# Side-chain changes in a nanobody against a Rhizobium cupin

The target is a cupin domain-containing protein from Rhizobium leguminosarum.

Target sequence: MATALKVELASLRQGDGLTAAFEGRAHEAPVSFFEVDMKEGGSVPLHRHPYAELWIVADGEVAFTVDGESGPARIGEVVIVPAGIAHCFQNTGRGRLQMTCIHASDTFITEWL

Starting nanobody, numbered sequentially: QVQLVESGGGLVQTGDSLRLSCAASGRTFNIYSMGWFRQAPGKERELVAAIYFFGGDTYYADFAKGRFTISRDNAKNMLYLRMSSLKPEDTAVYYCAASKTPGDYINVGTVNYWGQGTQVTVSS

Predicted complex (target, then binder):
Amino acid sequence: MATALKVELASLRQGDGLTAAFEGRAHEAPVSFFEVDMKEGGSVPLHRHPYAELWIVADGEVAFTVDGESGPARIGEVVIVPAGIAHCFQNTGRGRLQMTCIHASDTFITEWL
Amino acid sequence: QVQLVESGGGLVQTGDSLRLSCAASGRTFNIYSMGWFRQAPGKERELVAAIYFFGGDTYYADFAKGRFTISRDNAKNMLYLRMSSLKPEDTAVYYCAASKTPGDYINVGTVNYWGQGTQVTVSS
Repeated sequence: MATALKVELASLRQGDGLTAAFEGRAHEAPVSFFEVDMKEGGSVPLHRHPYAELWIVADGEVAFTVDGESGPARIGEVVIVPAGIAHCFQNTGRGRLQMTCIHASDTFITEWL
Repeated sequence: QVQLVESGGGLVQTGDSLRLSCAASGRTFNIYSMGWFRQAPGKERELVAAIYFFGGDTYYADFAKGRFTISRDNAKNMLYLRMSSLKPEDTAVYYCAASKTPGDYINVGTVNYWGQGTQVTVSS
């Protein structure tokens, strides 16, 4: 008989940053995620993963580039980044960006470009 | 496997500026932060400045604030430290460092790759 397991997001933050990193491997879960909390004007440089990634905006606005094509994303939208596709993003809203970035892998595998 | 090679150190006078460079080569998979540490004779290695790839946040030790600037060129896999208003107490071996730990934090315990160091000597 299995009981639900809980992990505090606050325990997944490192340093002064507010972004949490969850690797499912430590919890026998098949996915990992970043719970993004990013300052105005912050960005993540161009990179790619061998797996797909989904972005769900909880608050704020993000500008992305996926496979060289740029666009915005807002609350109520899901951005889908296919496996192997180069991407980056920037907080273009006023205030902090809150976004969940779900990685289809139990561990993070990131190639910076 | 990541190799880090520092350059730009040397002997300078009080008040001078120097720019340290760190070339990263090899596979840079899962590197989430980089930083500069320094170690003076008889002292422990201490963090000088760091840059976090997620969001681009930077950190500076109190002694570095206002005098040192960390920056990164992703396309060239280069990390820089511009040091200005140098003082004799800045004399140390300066090390480039990289961490595979996700998030914004690098410290001695989370460093995965160290460079071999470059000497900076600031004379009176």

All structures and binding outcomes described here are computed predictions, not measurements.

## Round 1: G55V

The starting nanobody serves as the first template, the best design so far. Its CDR2 residue Gly55, which forms a backbone hydrogen bond with target Ser43, becomes valine. Once G55V is adopted, the binder is predicted to hold the target more loosely. No reliable pose emerges; a branched side chain may obstruct the close approach of the two backbones.

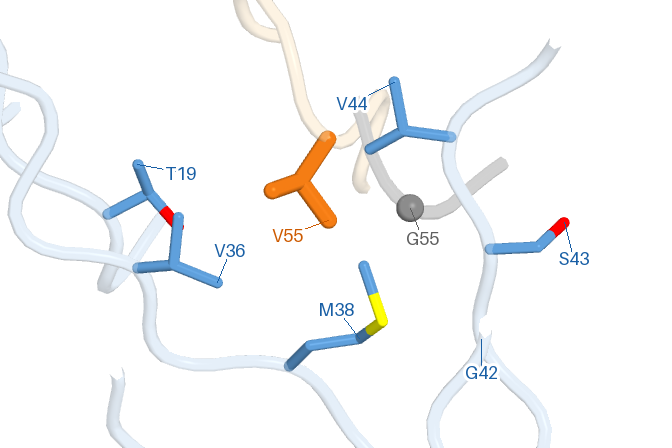
G55V near target Gly42, Ser43 and Val44, with the old side chain gray, the new one orange and target residues blue. Dashes in these pictures mark polar contacts in a single prediction; the text follows the consensus of the predictions, so the two can differ.

## Round 2: F29M, N30Y, P102L

In CDR1, Phe29 rests against target Glu111 and Asn30 hydrogen-bonds to the backbone of target Phe108 and Thr110. Pro102 in CDR3 touches target Phe34 and Phe108. With methionine, tyrosine and leucine in their respective places, predicted affinity is far lower than the template's. The placement becomes uncertain, and no single change can be blamed.

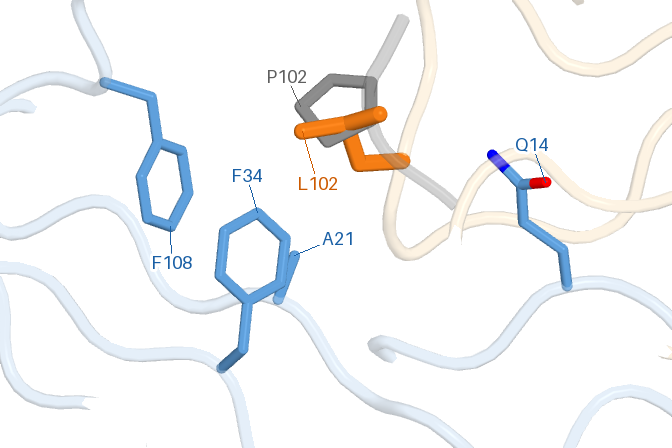
P102L beside target Phe34 and Phe108.

## Round 3: F53M

Phe53 in CDR2, which lies against target Trp112, becomes methionine. Predicted binding after F53M is about the same, and the template stays. Met53 keeps the tryptophan contact and also reaches target Pro45, suggesting that a long hydrophobic chain can replace the ring.

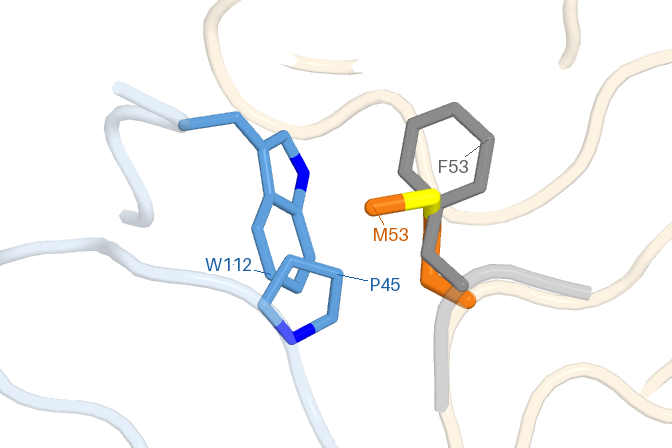
F53M with target Pro45 and Trp112.

## Round 4: I31Y

Ile31 in CDR1 hydrogen-bonds through its backbone to target Trp112. Once tyrosine replaces it, the modelled binder grips the target far more loosely. The pose is unresolved. A backbone bond needs no particular side chain, so the larger ring may be disturbing the loop's position.

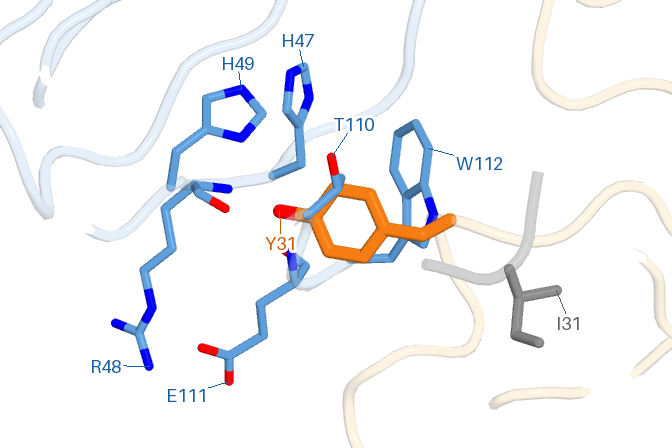
I31Y overlaid on the earlier pose, near target His47 and Trp112.

## Round 5: G55T

The binder's Gly55, backbone partner of target Ser43, now becomes threonine. The variant's computed affinity is far below the template's, and it has no dependable pose. Polar threonine and nonpolar valine both branch next to the backbone, so limited room or a need for glycine's flexibility could explain both losses.

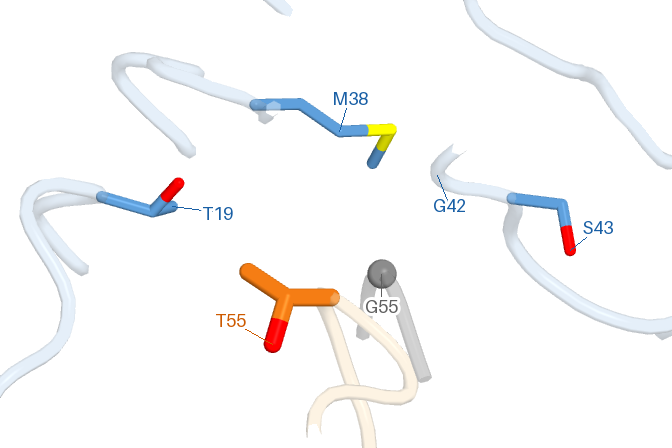
G55T overlaid on the earlier pose, near target Met38, Gly42 and Ser43.

## Round 6: F53S

Serine replaces the binder's Phe53, the ring that meets target Trp112. Binding after F53S is predicted to be weaker. The model cannot place the binder securely; unlike methionine, serine is probably too small and polar to cover the tryptophan.

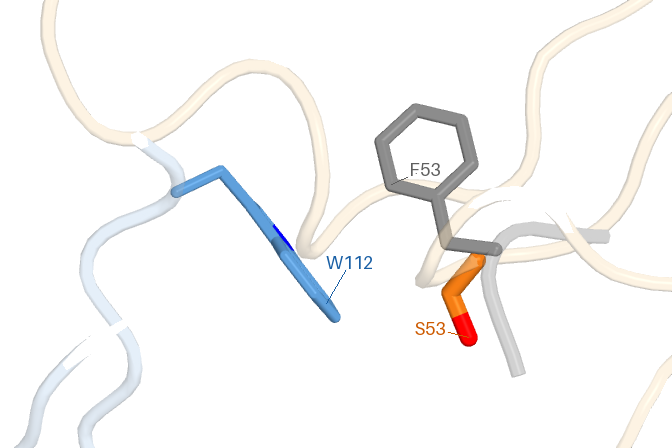
F53S overlaid on the earlier pose, beside target Trp112.

## Round 7: Y32F

Tyr32 in CDR1 contacts target Phe34 and Trp112 and hydrogen-bonds to Thr110. Once phenylalanine is adopted, the binder is expected to bind more loosely. Phe32 retains only the Phe34 contact. The missing hydroxyl probably both supplied the hydrogen bond and steadied the ring against Trp112.

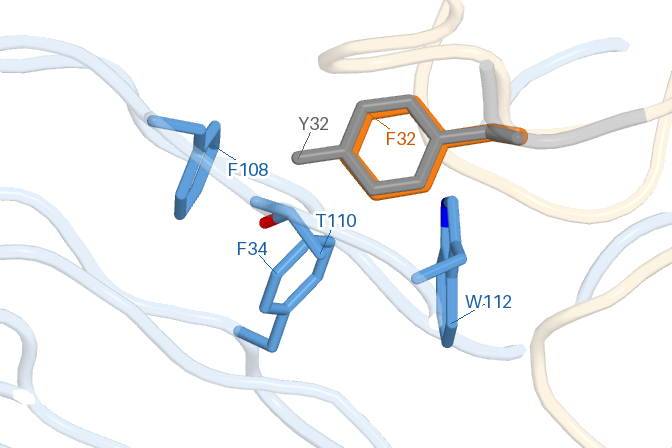
Y32F among target Phe34, Phe108, Thr110 and Trp112.

## Round 8: T28N, F53V, P102T

The binder's Thr28 grazes target Thr110 and Trp112, Phe53 leans on Trp112, and Pro102 meets Phe34 and Phe108. For the variant carrying asparagine, valine and threonine at these positions, predicted affinity is much lower. No convincing pose results. Reduced hydrophobic cover at 53 and 102 is plausible, but the three effects cannot be separated.

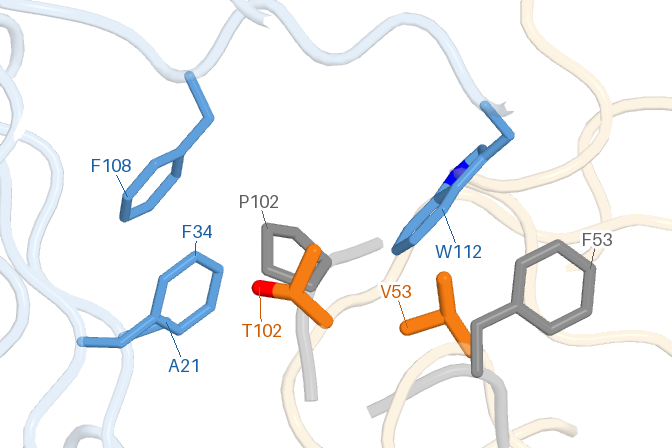
P102T and F53V overlaid on the earlier pose, with target Phe34, Phe108 and Trp112.

## Round 9: Y105R, I106M, N107D

In CDR3, Tyr105 lies against target Gln14 and Gly15, while Ile106 and Asn107 make no lasting contact. They become arginine, methionine and aspartate. Predicted binding after these changes is stronger, and the variant becomes the template.

Arg105 touches Gly15, and the other two still have no steady partner. In CDR2, Tyr52 gains contacts with target Gln14 and Gly15, while Asp57 gives up a salt bridge to target Lys39 and settles against Gly17. The benefit may come from a better fit of CDR2 along this target loop, though no one change can be credited.

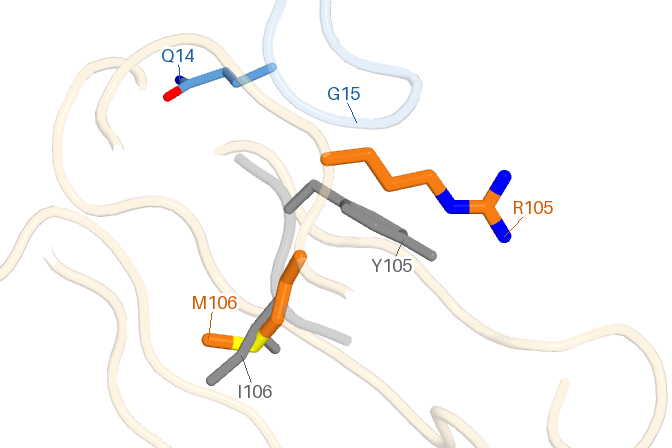
Y105R and I106M with target Gln14 and Gly15.

## Round 10: N30T

In the new template, Asn30 touches target Ile109 and bonds to the Thr110 backbone through both its main chain and its side chain. Once threonine takes its place, the binder is predicted to attach far more loosely. No clear pose is found; the shorter, branched side chain probably cannot reproduce the amide's bond.

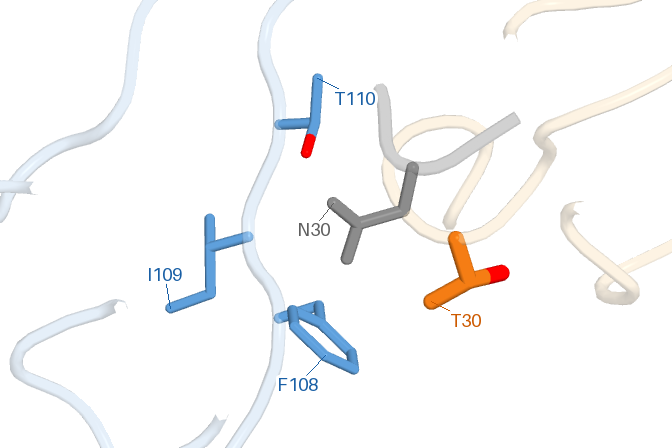
N30T beside target Phe108, Ile109 and Thr110.

## Round 11: F29I

The binder's Phe29, now spanning target Ile109, Thr110 and Glu111, becomes isoleucine. Computed affinity is far lower than the template's, with no trustworthy pose. Hydrophobicity alone seems insufficient, perhaps because a flat ring fits this stretch better or supports the shape of CDR1.

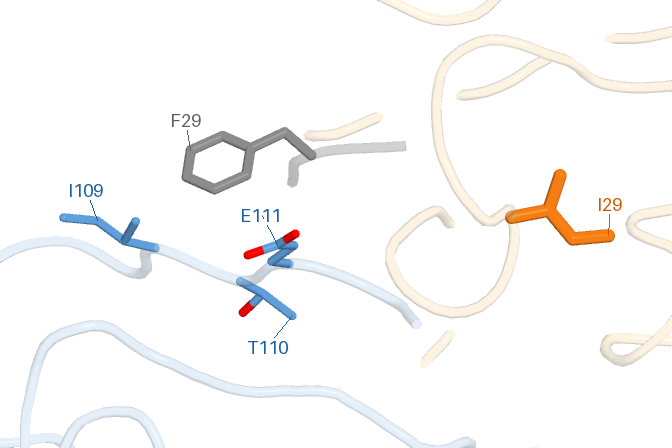
F29I overlaid on the earlier pose, along target Ile109, Thr110 and Glu111.

## Round 12: N30K

Lysine replaces the binder's Asn30, which bonds to the backbone of target Thr110. Modelled binding after N30K is much weaker, and the placement is uncertain. With both a shorter and a longer polar residue faring badly, the site appears to need asparagine's particular reach and bonding geometry.

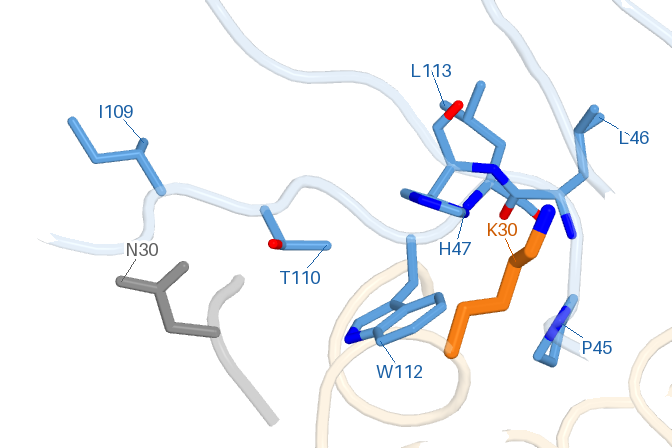
N30K overlaid on the earlier pose, near target His47, Ile109 and Thr110.

## Round 13: F29G, N30P, D57N

The binder's Phe29 and Asn30, both against the target's Ile109–Glu111 stretch, become glycine and proline, and Asp57, against Gly17, becomes asparagine. Once these changes are adopted, the binder is expected to hold the target far more loosely. No reliable pose remains. Losing the ring and proline's lack of a backbone NH could each matter, and the effect of D57N alone is unknown.

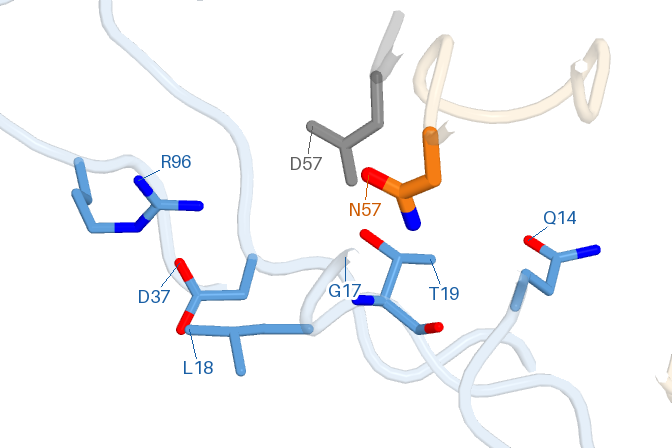
D57N near target Gln14, Gly17 and Arg96.

## Round 14: D57K

The binder's Asp57, resting on target Gly17, becomes lysine. The variant's predicted affinity is far below the template's, and its pose is undetermined. A long, positive side chain may fit poorly here or be repelled by nearby target Arg96, but charge and size are not tested separately.

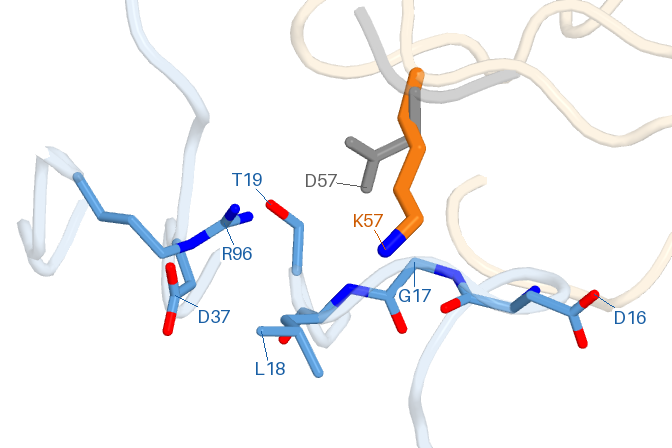
D57K overlaid on the earlier pose, near target Gly17, Asp37 and Arg96.

## Round 15: F29Y

Tyrosine replaces the binder's Phe29, which contacts target Ile109, Thr110 and Glu111. Binding after F29Y is predicted to be stronger, and this variant becomes the template. Tyr29 touches only Glu111, but the binder's Tyr59 now meets target Gly15 and its Pro102 meets Glu23. The local contacts do not explain the gain; keeping the ring while adding a hydroxyl may subtly reseat the binder.

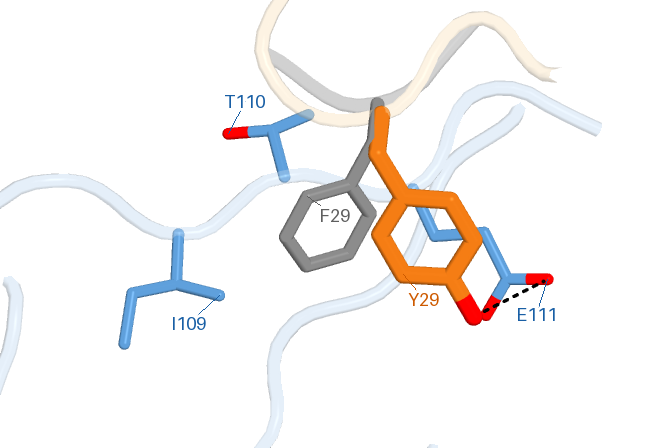
F29Y along target Ile109, Thr110 and Glu111.

## Round 16: Y52F

Tyr52 in CDR2 lies against target Gln14 and Gly15. Once it becomes phenylalanine, the modelled binder holds the target more loosely. Phe52 keeps both contacts, and the binder's Asn30 even gains a bond to the target Phe108 backbone. The hydroxyl seems useful, although the contacts do not reveal why.

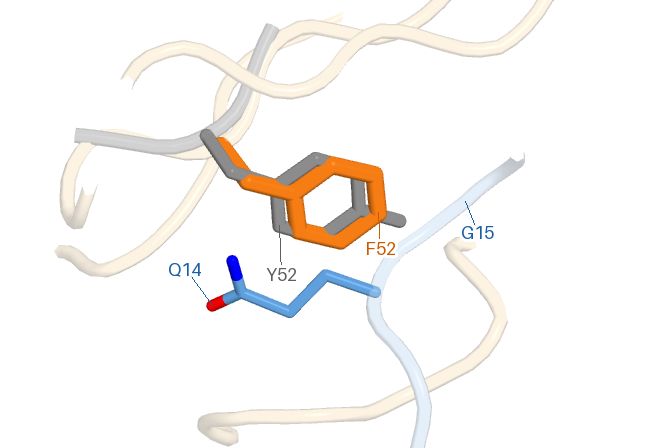
Y52F beside target Gln14 and Gly15.

## Round 17: Y29F, K100R, N112D

The binder's Tyr29, against target Glu111, reverts to phenylalanine, while Lys100 and Asn112 in CDR3, neither in steady contact, become arginine and aspartate. Predicted affinity is much lower than the template's, without a secure pose. The reversion undoes the previous gain, and the other changes may add to the loss by altering CDR3.

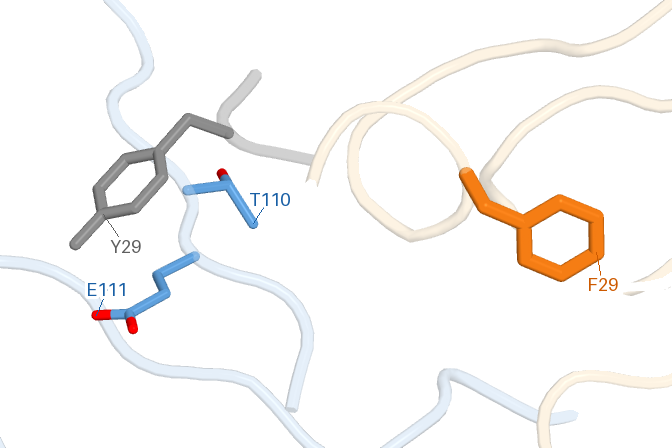
Y29F overlaid on the earlier pose, with target Thr110 and Glu111.

## Round 18: T58E

Thr58 in CDR2, which shares a backbone hydrogen bond with target Asp16, becomes glutamate. Computed binding after T58E is essentially unchanged, so the template is retained. Glu58 keeps the bond, though the binder's Phe54 loses contact with target Thr19. The side chain probably matters little because the main chain makes the interaction.

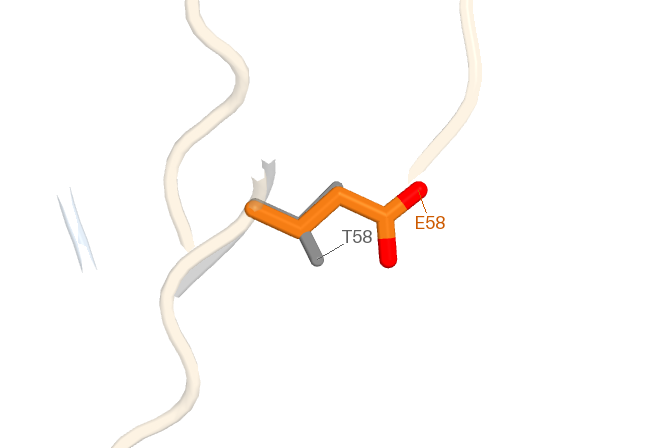
Close-up of T58E, with no target residue near enough to be drawn.

## Round 19: Y52N, T58G, G103L

The binder's Tyr52 contacts target Gln14 and Gly15, Thr58 pairs with the Asp16 backbone, and Gly103 in CDR3 skims Leu12, Gln14 and Ala21. Once asparagine, glycine and leucine replace them, the binder is predicted to bind far more loosely. No dependable pose emerges. A lost ring, a floppier backbone or added bulk could each contribute.

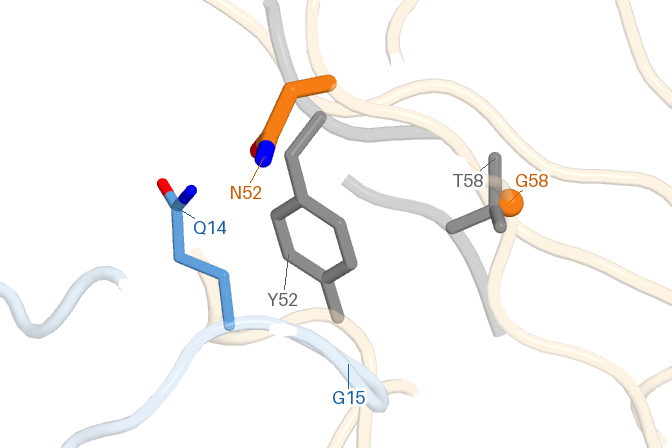
Y52N and T58G overlaid on the earlier pose, with target Gln14 and Gly15.

## The final design and what the target favors

The best design is the template from round 15, carrying F29Y, Y105R, I106M and N107D. It is predicted to bind far better than the starting nanobody, with moderate confidence in the modelled interface.

Final sequence: QVQLVESGGGLVQTGDSLRLSCAASGRTYNIYSMGWFRQAPGKERELVAAIYFFGGDTYYADFAKGRFTISRDNAKNMLYLRMSSLKPEDTAVYYCAASKTPGDRMDVGTVNYWGQGTQVTVSS

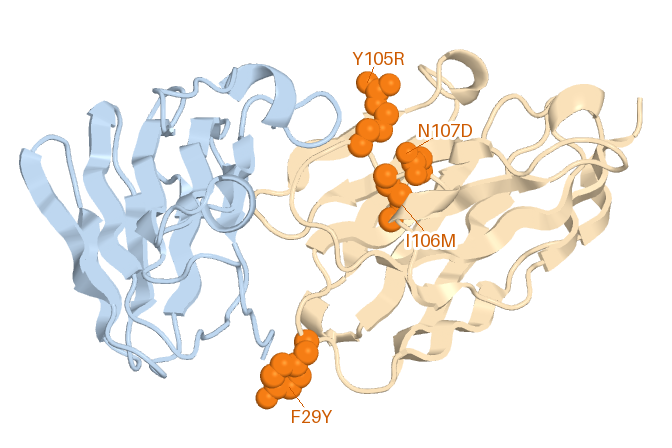
The final complex, with the target pale blue, the binder pale orange and side chains that differ from the start as orange spheres.

Along the target's Phe108–Trp112 loop, the predictions favor a binder with tyrosine at 29, asparagine at 30, isoleucine over tyrosine at 31, and tyrosine at 32 for its hydrogen bond to Thr110. Binder position 53 suits a sizeable hydrophobic residue, phenylalanine or methionine, against Trp112.

In the final model, the binder's Phe54 sits among target Thr19, Phe34, Val36, Val44 and Phe89, and Pro102 meets Glu23 and Phe108. The former is never varied and the latter never alone, so their importance is inferred from contacts. Glycine is favored at binder position 55, where the backbone pairs with target Ser43.

The target's Gln14–Gly17 loop is met by the binder's Tyr52, Asp57, Thr58, Tyr59 and Arg105. In the final model Asp57 hydrogen-bonds to Gln14 and Arg105 forms a salt bridge with Asp16, although the arginine's benefit is never isolated. Position 58 also tolerates glutamate.

The predictions argue against branched residues at binder positions 29 and 55, replacing Asn30, serine at 53, lysine at 57, and removing the hydroxyl from Tyr32 or Tyr52.